# Antibody Fv mutations against a RING-type domain

The target was a RING-type domain-containing protein from Isochrysidales: MGNQASAGRPPQVSPEHLRPSPKVSQRAEFDERALRRAILERRLAPCTRGQDEASPHLDECPICMLNFPGGLNRSSCCKQPICTECYLQVAPRMSSRGVSCPFCKKDNYTVGYFGPPSAAARAKARQEEQLALASARKEPEPARGN

The starting Fv, numbered sequentially along each chain, was: VH: QVQLVQSGAEVKKPGSSVKVSCKASGGTFIRYRYSWVRQAPGQGLEWMGSINPRIGYRNYAQKFQGRVTITADESTSTAYMELSSLRSEDTAVYYCARSRGIAFDHWGQGTLVTVSS VL: DIQMTQSPSSVSASVGDRVTITCRASQGIFLFLNWYQQKPGKAPKLLIYAASRLASGVPSRFSGSGSGTDFTLTISSLQPEDFATYYCQQDLVTTTFGQGTKVEIK

Predicted starting complex, target first:
């Protein structure tokens, strides 16, 4: 090849991250081959091990409240993140038909996966959160009992 | 550091309306779903409805559909619940709660609403 | 609506006893099951979320298990401060609570 391959070529997904934990495998009816393909094609996030402690490089799944590397799936309707294990429990057929968003309850729940957010995107999201927290810390008018 | 502070106790006559406020602090208001749960004396918890302030989506328990209105004001980080056509059976403590994902991880102190003639 | 049925409605137990409370959903709710503790005159407090995850600050003697329709809250060694009413709650489409289980210390 005349040109060098891009340095941004995605890392290989460990085989253990191509399927959910045994608990989910035993309880959810899903097509294992379709899931493996979705993860390898980066349409769904890998099934990495969730961690109890937050850190700047991890993203929280609001259903199981564990923290994951590599970014999470995002809903199209309300942009809420979800790990693939929780997604499979909500939508085991990996189809929007007959599935409501677990967060906003809108019908036809779909998710997308776009890899880990960049450091700039994470910094922007933190800055927006800090600004919202600063606005919320202004002394609001007291609640009125009428 | 998260707090939900509710408006004070109210005494109402049958047929009137009540509006309870819930002031949220210690987080980004629009990132959470806010729910209202009531508890009549000696009784269990009864969910009334919720609002997602980010998209304005409201969801009500069937029992309260038509009588309850839940709103949110992002500028004041405050959720509201209004219950109309009050009856003596509506006497209860009314709680607001915030959802972190699927769990109600923070609750207001409760607001006693007494409906009597 | 999804109905949530708790059993027993009350239990009387001694300090140190193992207490088990069950909750059954009228249809499958996956892991969308939470447990709350409520003491008289106080707001409910989250104990367990997502069927089995311990909330922050909750003692390890509390545990949750189950999925689908059948769920269990277990207190492995009852303490005096565990006198309270316990509620299960589902949040799949709408929200419903179980009727509650009152735990009384003998």
């Amino acid at each position: 090849m005349g040109n060098q391959a891009s340095a941004g070529r995605p890392p290989q997904v460990s085989p253990e991250h191509l399927r959910p934990s045994p608990k989910v495998s035993q309880r959810a009816e899903f097509d294992e081959r379709a899931l493996r393909r979705a993860i390898l094609e980066r349409r769904l996030a890998p099934c990495t091990r969730g961690q109890d402690e937050a850190s700047p490089h991890l993203d929280e799944c609001p259903i199981c409240m564990l923290n994951f590397p590599g970014g999470l799936n995002r809903s199209s309707c309300c942009k809420q993140p979800i790990c693939t294990e929780c997604y499979l429990q909500v939508a085991p057929r990996m189809s929007s038909r007959g599935v409501s968003c677990p967060f906003c309850k809108k019908d036809n729940y779909t998710v997308g996966y776009f890899g880990p957010p960049s450091a700039a995107a994470r910094a922007k999201a933190r800055q927006e959160e800090q600004l919202a927290l600063a606005s919320a810390r202004k002394e609001p008018e007291p609640a009125r009992g009428n | 550091q998260v707090q939900l502070v509710q408006s004070g106790a109210e005494v109402k006559k049958p047929g009137s309306s009540v509006k309870v406020s819930c002031k949220a602090s210690g987080g980004t208001f629009i990132r959470y779903r806010y729910s209202w749960v009531r508890q009549a004396p000696g009784q269990g918890l009864e969910w009334m409805g919720s609002i997602n302030p980010r998209i304005g989506y409201r969801n009500y328990a069937q029992k309260f559909q038509g009588r309850v209105t839940i709103t949110a004001d992002e500028s004041t980080s405050t959720a509201y619940m209004e219950l109309s056509s009050l009856r003596s059976e509506d006497t209860a403590v009314y709680y607001c709660a915030r959802s972190r994902g699927i769990a109600f991880d923070h609750w207001g102190q409760g607001t006693l609403v007494t409906v009597s003639s | 609506d999804i109905q949530m049925t708790q059993s027993p409605s009350s239990v009387s137990a001694s300090v140190g006893d193992r207490v088990t409370i069950t909750c059954r959903a009228s249809q499958g709710i996956f892991l969308f099951l939470n447990w709350y503790q409520q003491k008289p005159g106080k707001a409910p407090k989250l104990l367990i979320y997502a069927a089995s995850r311990l909330a922050s600050g909750v003692p390890s003697r509390f545990s949750g298990s189950g999925s689908g329709t059948d769920f269990t809250l277990t207190i492995s060694s009852l303490q005096p401060e565990d006198f309270a009413t316990y509620y299960c709650q589902q949040d799949l489409v709408t929200t419903t609570f179980g009727q509650g289980t009152k735990v009384e210390i003998k």

All structures and binding outcomes below came from computational prediction rather than measurement.

## 1. Heavy-chain Arg33 and light-chain Phe30

The first design changed heavy-chain arginine 33 to tryptophan (CDR-H1) and light-chain phenylalanine 30 to tyrosine (CDR-L1). Arg33 lay near the like-charged target Lys105, and Phe30 packed against target Gln89. Given these mutations, the model expected greatly diminished binding, and the parent sequence was kept. No reliable pose emerged, so the cause remained unclear.

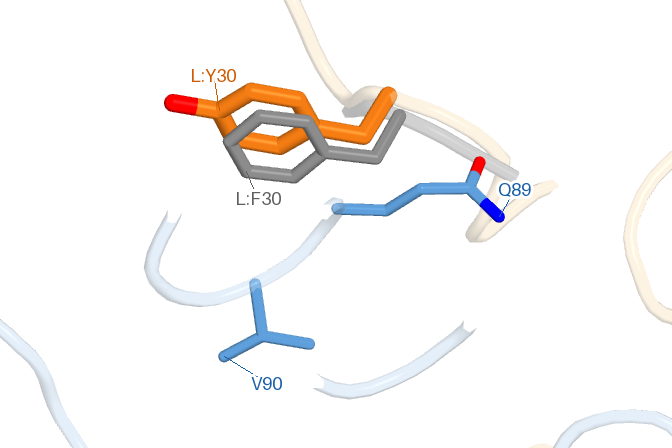
Light-chain phenylalanine 30 to tyrosine, overlaid on the parent pose, with the old side chain gray, the new one orange and target Gln89 and Val90 blue. The close-ups each come from a single predicted structure, whose polar contacts are dashed; only those that persist from model to model count as bonds in the text.

## 2. Heavy-chain Ile55 and light-chain Leu92

Heavy-chain isoleucine 55 to threonine (CDR-H2) was paired with light-chain leucine 92 to phenylalanine (CDR-L3). Ile55 rested on target Cys104, and Leu92 made a backbone hydrogen bond to target Lys105. The variant showed poorer predicted binding and was dropped. Its placement was too uncertain to implicate either mutation.

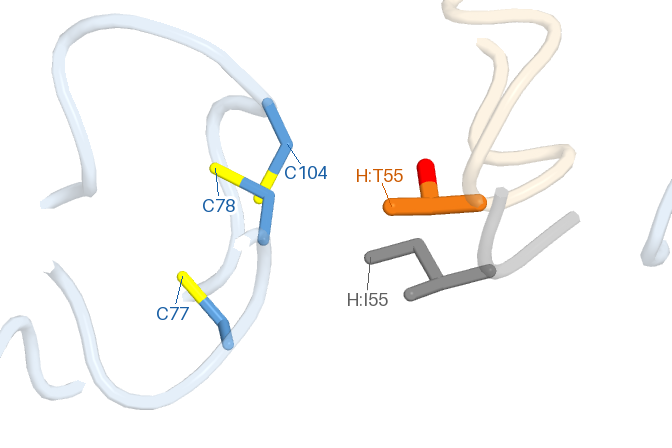
Heavy-chain isoleucine 55 to threonine, with target Cys77, Cys78 and Cys104.

## 3. Heavy-chain Asn52 and light-chain Leu31

This design changed heavy-chain asparagine 52 to phenylalanine and light-chain leucine 31 to isoleucine. Asn52 only grazed target Cys104, as Leu31 did target Ile63 and Gln89. With both adopted, the target was predicted to be held more tightly, and the design became the parent sequence. Phe52 packed against target Cys78, Gln80, Phe103 and Cys104, while Ile31 made no lasting contact. The ring plausibly filled an underused, largely nonpolar patch, although it was not tested alone.

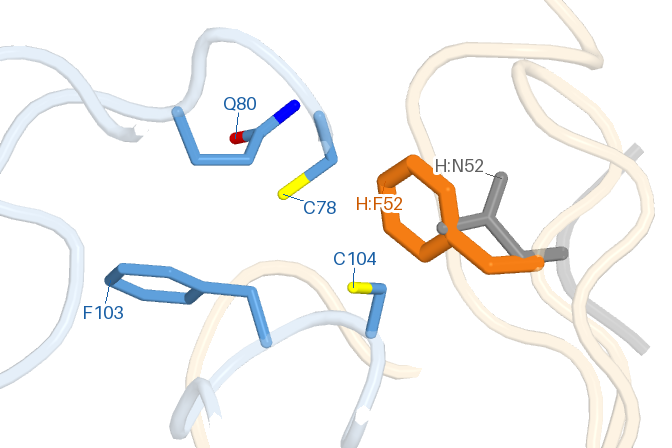
Heavy-chain asparagine 52 to phenylalanine, with target Cys78, Gln80, Phe103 and Cys104.

## 4. Heavy-chain Tyr57 and Ile102

The heavy-chain mutations were tyrosine 57 to phenylalanine and isoleucine 102 to arginine (CDR-H3). Tyr57 lay against target Lys105 and Lys106, and Ile102 brushed target Pro62, Ile63 and Pro102. The model expected sharply diminished binding, so neither was retained. No dependable pose was obtained, but a long, charged arginine may have suited those nonpolar neighbors poorly.

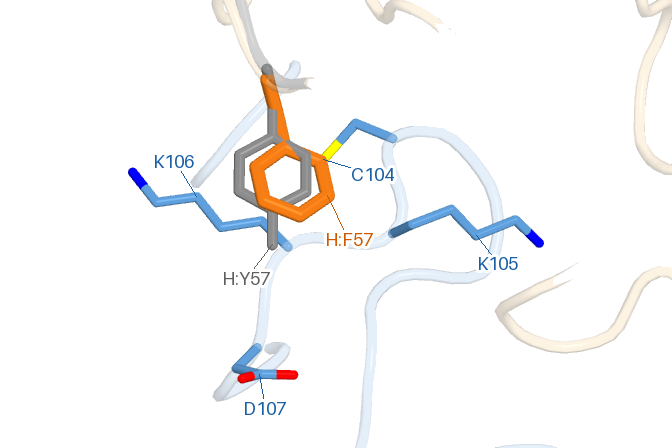
Heavy-chain tyrosine 57 to phenylalanine, overlaid on the parent pose, with target Cys104, Lys105, Lys106 and Asp107.

## 5. Light-chain Phe30

Light-chain phenylalanine 30 to isoleucine replaced the ring resting on target Gln89. This variant showed better predicted binding and was carried forward. Ile30 kept that contact, and heavy-chain Arg31 gained a backbone hydrogen bond to target Gln80. A smaller aliphatic side chain perhaps let the Fv settle more favorably.

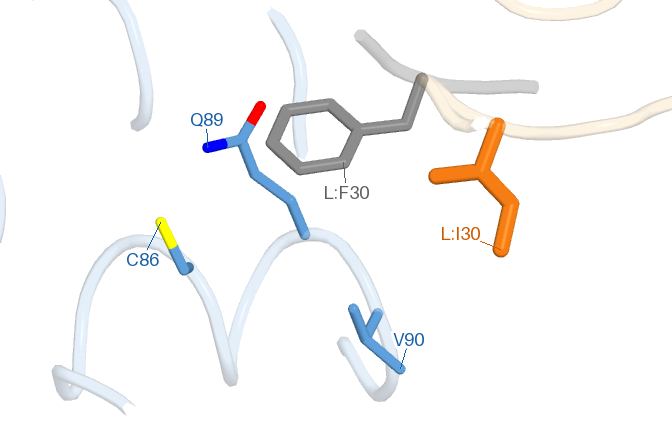
Light-chain phenylalanine 30 to isoleucine, with target Cys86, Gln89 and Val90.

## 6. Heavy-chain Arg100

Heavy-chain arginine 100 to lysine altered a CDR-H3 residue that formed a salt bridge with target Glu60 and packed against target Met65. The target was predicted to be held about equally tightly, and the parent sequence stood. Lysine preserved both interactions, suggesting that either long, positive side chain served.

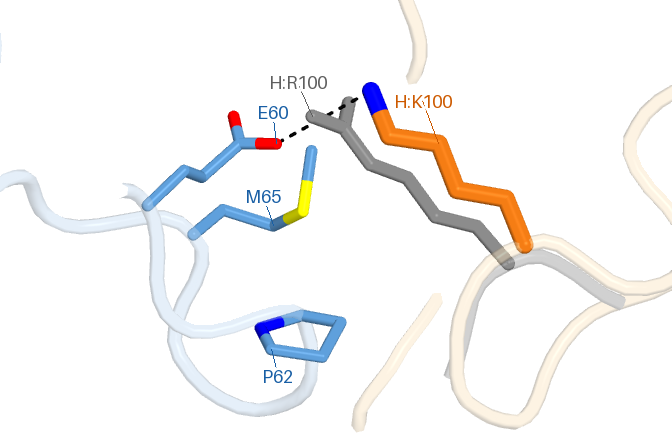
Heavy-chain arginine 100 to lysine, with target Glu60, Pro62 and Met65.

## 7. Heavy-chain Ile55, Arg100 and Ile102, and light-chain Ser52

Heavy-chain isoleucine 55 to threonine, arginine 100 to lysine and isoleucine 102 to threonine were combined with light-chain serine 52 to aspartate (CDR-L2). Ile55 touched target Cys78, Cys104 and Lys106, Arg100 paired with target Glu60, and Ile102 skimmed target Ile63 and Pro102. Ser52 had no stable contact.

Given these mutations, the model expected improved binding, and all entered the parent sequence. Asp52 formed salt bridges with target Lys23 and Arg27. Thr102 packed on target Pro102, Thr55 kept the cysteine contacts, and Lys100 kept its salt bridge. The new charge pairing was a plausible contributor, but was not isolated.

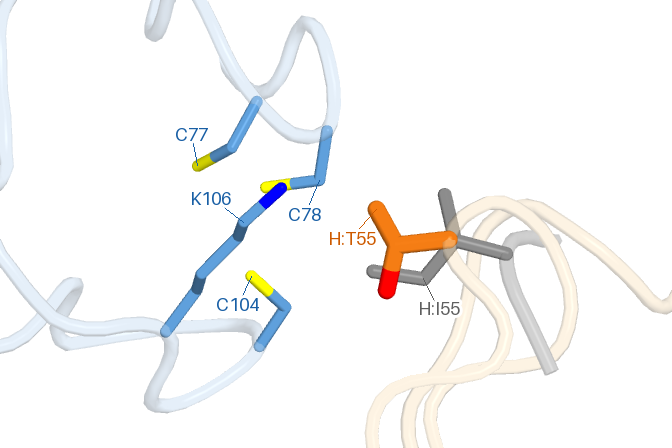
Heavy-chain isoleucine 55 to threonine, with target Cys77, Cys78, Cys104 and Lys106.

## 8. Heavy-chain Thr28 and light-chain Ala55

Heavy-chain threonine 28 to isoleucine accompanied light-chain alanine 55 to tyrosine. Thr28 scarcely reached Glu129 and Ala132 on a target helix, and Ala55 had no consistent partner. The variant showed better computed binding and became the parent sequence. Ile28 packed against target Glu128 and Tyr55 against target Met65, so either larger side chain may have helped by burying more surface.

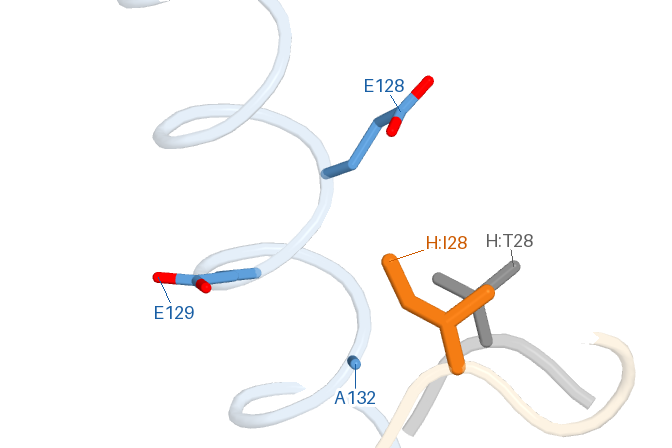
Heavy-chain threonine 28 to isoleucine, with target Glu128, Glu129 and Ala132.

## 9. Heavy-chain Thr55 and light-chain Tyr49

This design changed heavy-chain threonine 55 to methionine and light-chain tyrosine 49 to valine, a framework position. Thr55 contacted target Cys78 and Cys104. Tyr49 covered target Ile63, Cys64 and Met65 and hydrogen-bonded to the Cys64 backbone. The target was predicted to be held more weakly, and the mutations were discarded. Met55 shifted to target Cys77 and Cys78, while Val49 retained only target Met65. Losing the tyrosine's reach and hydrogen bond probably mattered, though methionine may also have contributed.

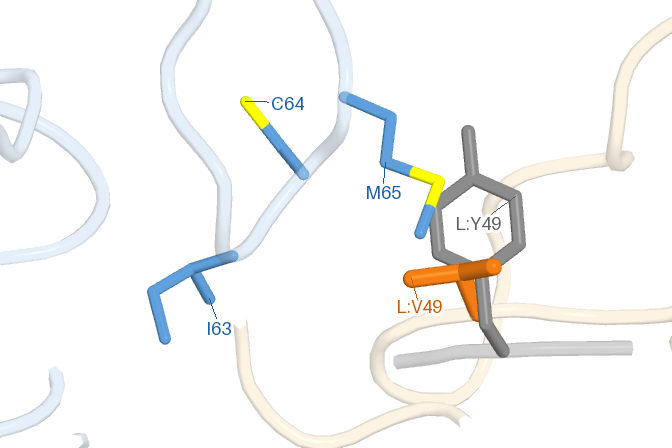
Light-chain tyrosine 49 to valine, with target Ile63, Cys64 and Met65.

## 10. Light-chain Ile30 and Ala51

The light-chain mutations were isoleucine 30 to leucine and alanine 51 to isoleucine. Ile30 sat on target Gln89, and Ala51 lacked a steady contact. The model expected improved binding, making this the parent sequence. Leu30 moved onto target Val90 and Pro92, neighboring Ile31 also reached Val90, and Ile51 just grazed target Arg27. Better nonpolar packing may have explained the gain, although the mutations were not separated.

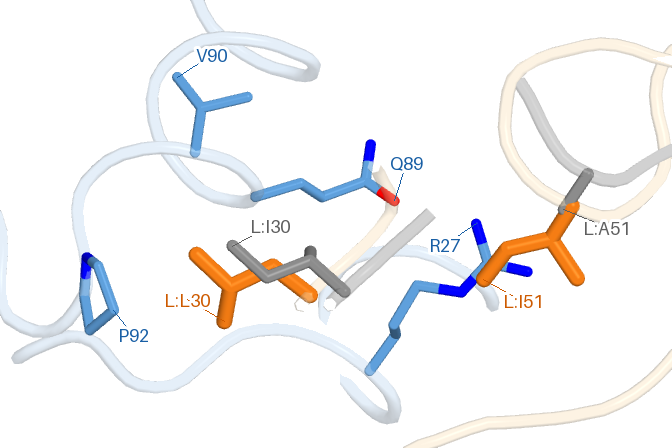
Light-chain isoleucine 30 to leucine and alanine 51 to isoleucine, with target Arg27, Gln89, Val90 and Pro92.

## 11. Heavy-chain Ile28

Heavy-chain isoleucine 28 to histidine replaced a side chain lying on target Glu128 and Glu129. The variant showed essentially unchanged predicted binding and was not adopted. His28 kept only the Glu129 contact, suggesting that this position did not depend on a close hydrophobic fit.

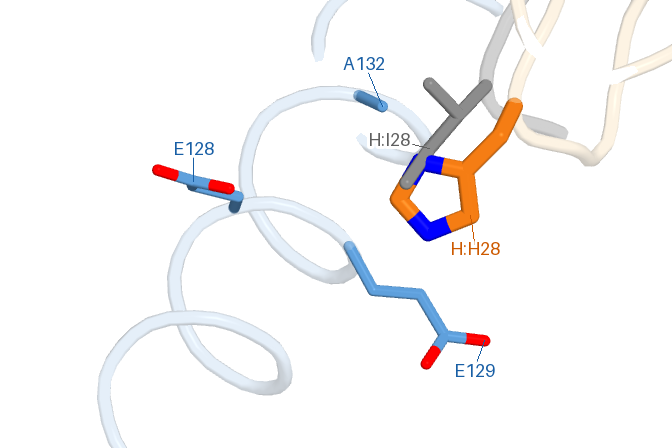
Heavy-chain isoleucine 28 to histidine, with target Glu128, Glu129 and Ala132.

## 12. Heavy-chain Arg33 and light-chain Leu30

Heavy-chain arginine 33 to tyrosine was paired with light-chain leucine 30 to phenylalanine. Arg33 hydrogen-bonded to the backbone of target Pro102 and Phe103 and packed on target Lys105 despite their like charges. Leu30 contacted target Val90 and Pro92.

The target was predicted to be held far more weakly, and the parent sequence remained. Tyr33 engaged only target Phe103, Phe30 returned to target Gln89, and heavy-chain Phe52 lost target Phe103 and Cys104. Arginine's backbone bonding may have outweighed its charge repulsion, but design 5 had also disfavored phenylalanine at light-chain position 30.

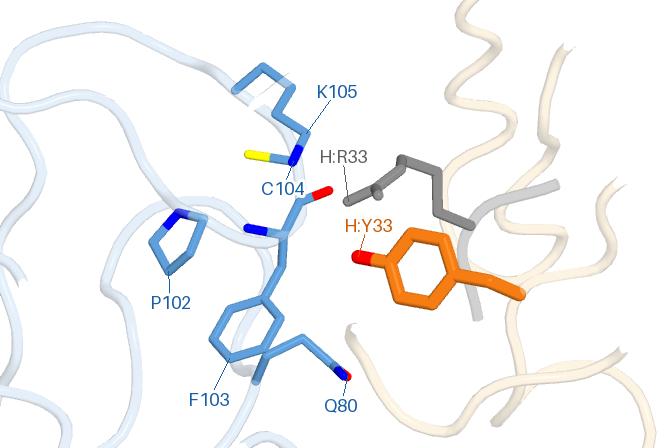
Heavy-chain arginine 33 to tyrosine, with target Gln80, Pro102, Phe103, Cys104 and Lys105.

## 13. Light-chain Ile31

Light-chain isoleucine 31 to tryptophan enlarged a residue touching target Arg27, Gln89 and Val90. Given this mutation, the model expected greatly diminished binding, and it was rejected. Trp31 reached target Ile63 and Cys86 but left Arg27, and light-chain Leu30 lost target Pro92. The bulky ring probably disturbed the fit of CDR-L1 despite its added contacts.

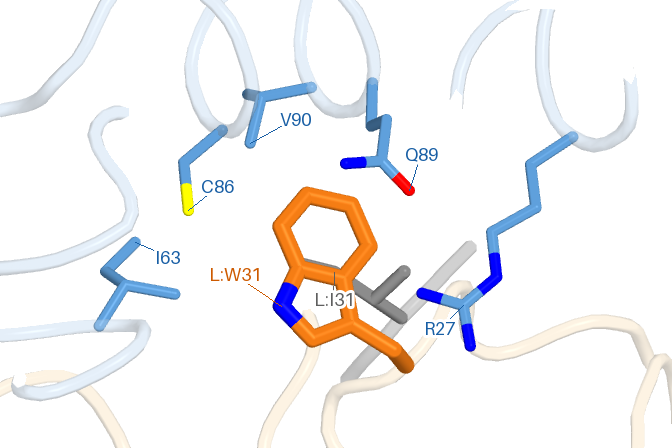
Light-chain isoleucine 31 to tryptophan, with target Arg27, Ile63, Cys86, Gln89 and Val90.

## 14. Heavy-chain Thr55 and light-chain Ile51

Heavy-chain threonine 55 to isoleucine and light-chain isoleucine 51 to alanine restored starting residues. Thr55 packed on target Cys78, while Ile51 lightly touched target Arg27. The variant showed poorer predicted binding and was set aside. Ile55 regained target Cys104 and Lys106, and Ala51 still grazed Arg27. However, heavy-chain Arg33 lost its bond to target Pro102, and light-chain Leu30 and Ile31 lost target Pro92 and Val90, respectively. Either reversion may have acted by shifting neighboring loops.

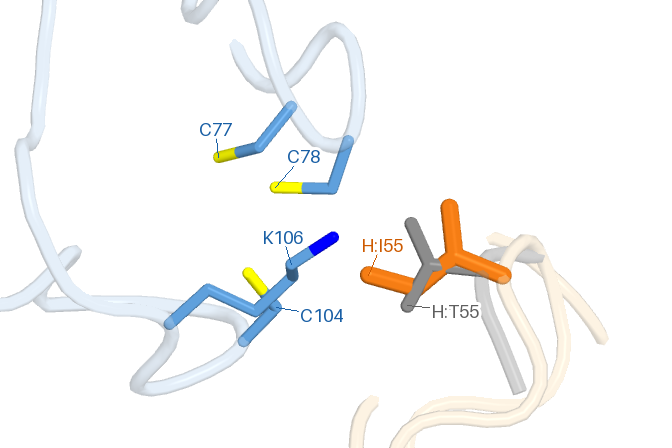
Heavy-chain threonine 55 to isoleucine, with target Cys77, Cys78, Cys104 and Lys106.

## 15. Heavy-chain Asn59 and light-chain Arg53

This design combined heavy-chain asparagine 59 to glutamine with light-chain arginine 53 to leucine. Asn59 barely reached target Lys105, and Arg53 rested on target Cys64. The target was predicted to be held about as tightly, so the parent sequence was kept. Gln59 packed on Lys105 and Leu53 preserved the Cys64 contact, which apparently needed no positive charge.

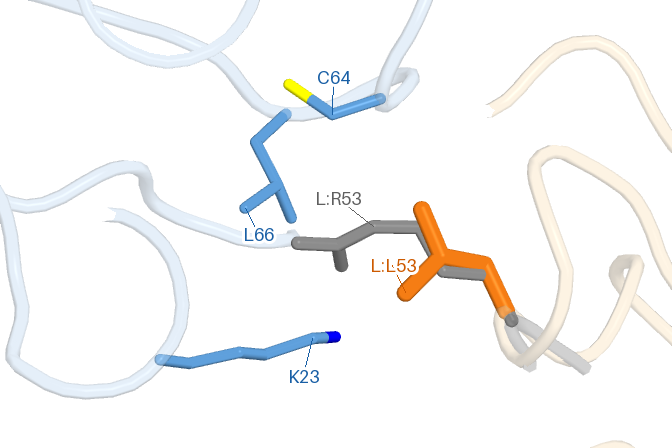
Light-chain arginine 53 to leucine, with target Lys23, Cys64 and Leu66.

## 16. Heavy-chain Arg54 and Tyr57

The heavy-chain mutations were arginine 54 to glutamine and tyrosine 57 to glutamate. Arg54 packed on target Cys78 and hydrogen-bonded to its backbone, while Tyr57 lay along target Lys105 and Lys106. The model expected largely unaltered binding, and neither was carried forward. Gln54 reproduced both Cys78 interactions. Glu57 touched Lys106 without forming a salt bridge, perhaps explaining why the opposite charge brought no evident gain.

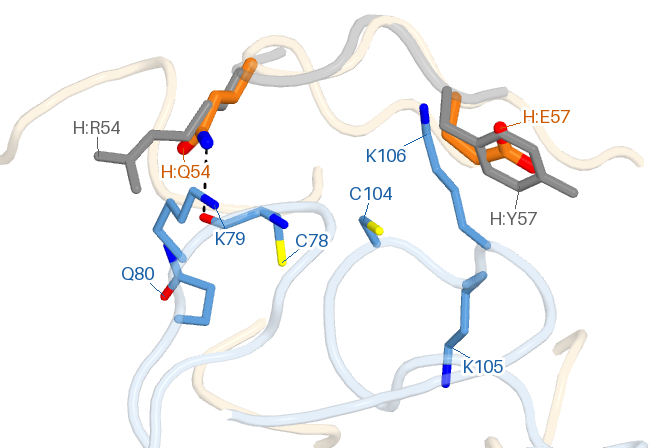
Heavy-chain arginine 54 to glutamine and tyrosine 57 to glutamate, with target Cys78, Lys79, Gln80, Cys104, Lys105 and Lys106.

## Final sequence and target preferences

Design 10 was the best overall, with a confidently modelled interface and far better predicted binding than the starting Fv: VH: QVQLVQSGAEVKKPGSSVKVSCKASGGIFIRYRYSWVRQAPGQGLEWMGSIFPRTGYRNYAQKFQGRVTITADESTSTAYMELSSLRSEDTAVYYCARSKGTAFDHWGQGTLVTVSS VL: DIQMTQSPSSVSASVGDRVTITCRASQGILIFLNWYQQKPGKAPKLLIYAIDRLYSGVPSRFSGSGSGTDFTLTISSLQPEDFATYYCQQDLVTTTFGQGTKVEIK

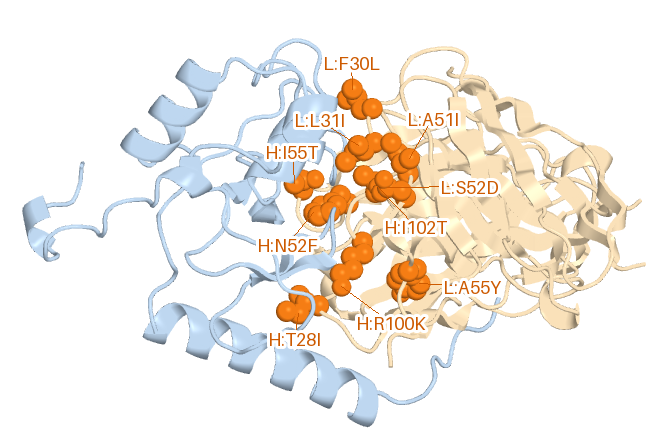
The final complex, with the target pale blue, the Fv pale orange and side chains differing from the start as orange spheres.

Around target Cys78 and the Pro102–Lys105 loop, the predictions favored aromatic packing from heavy-chain Phe52, backbone hydrogen bonding from heavy-chain Arg33, and small threonines at heavy-chain positions 55 and 102. Light-chain Asp91 and Leu92 also engaged target Lys105, the former through a salt bridge. Near target Val90 and Pro92, medium-sized aliphatic residues were preferred at light-chain positions 30 and 31, while light-chain Tyr49 and Tyr55 covered target Met65.

The favored charges were positive at heavy-chain position 100, facing target Glu60, and negative at light-chain position 52, facing target Lys23 and Arg27. Heavy-chain positions 28, 54, 57 and 59 and light-chain position 53 tolerated some substitution.

The predictions most directly disfavored aromatic bulk at light-chain positions 30 and 31. With less certainty, because the mutations came in pairs, they also argued against aromatics at heavy-chain position 33 or light-chain position 92, arginine at heavy-chain position 102, and shortening light-chain Tyr49.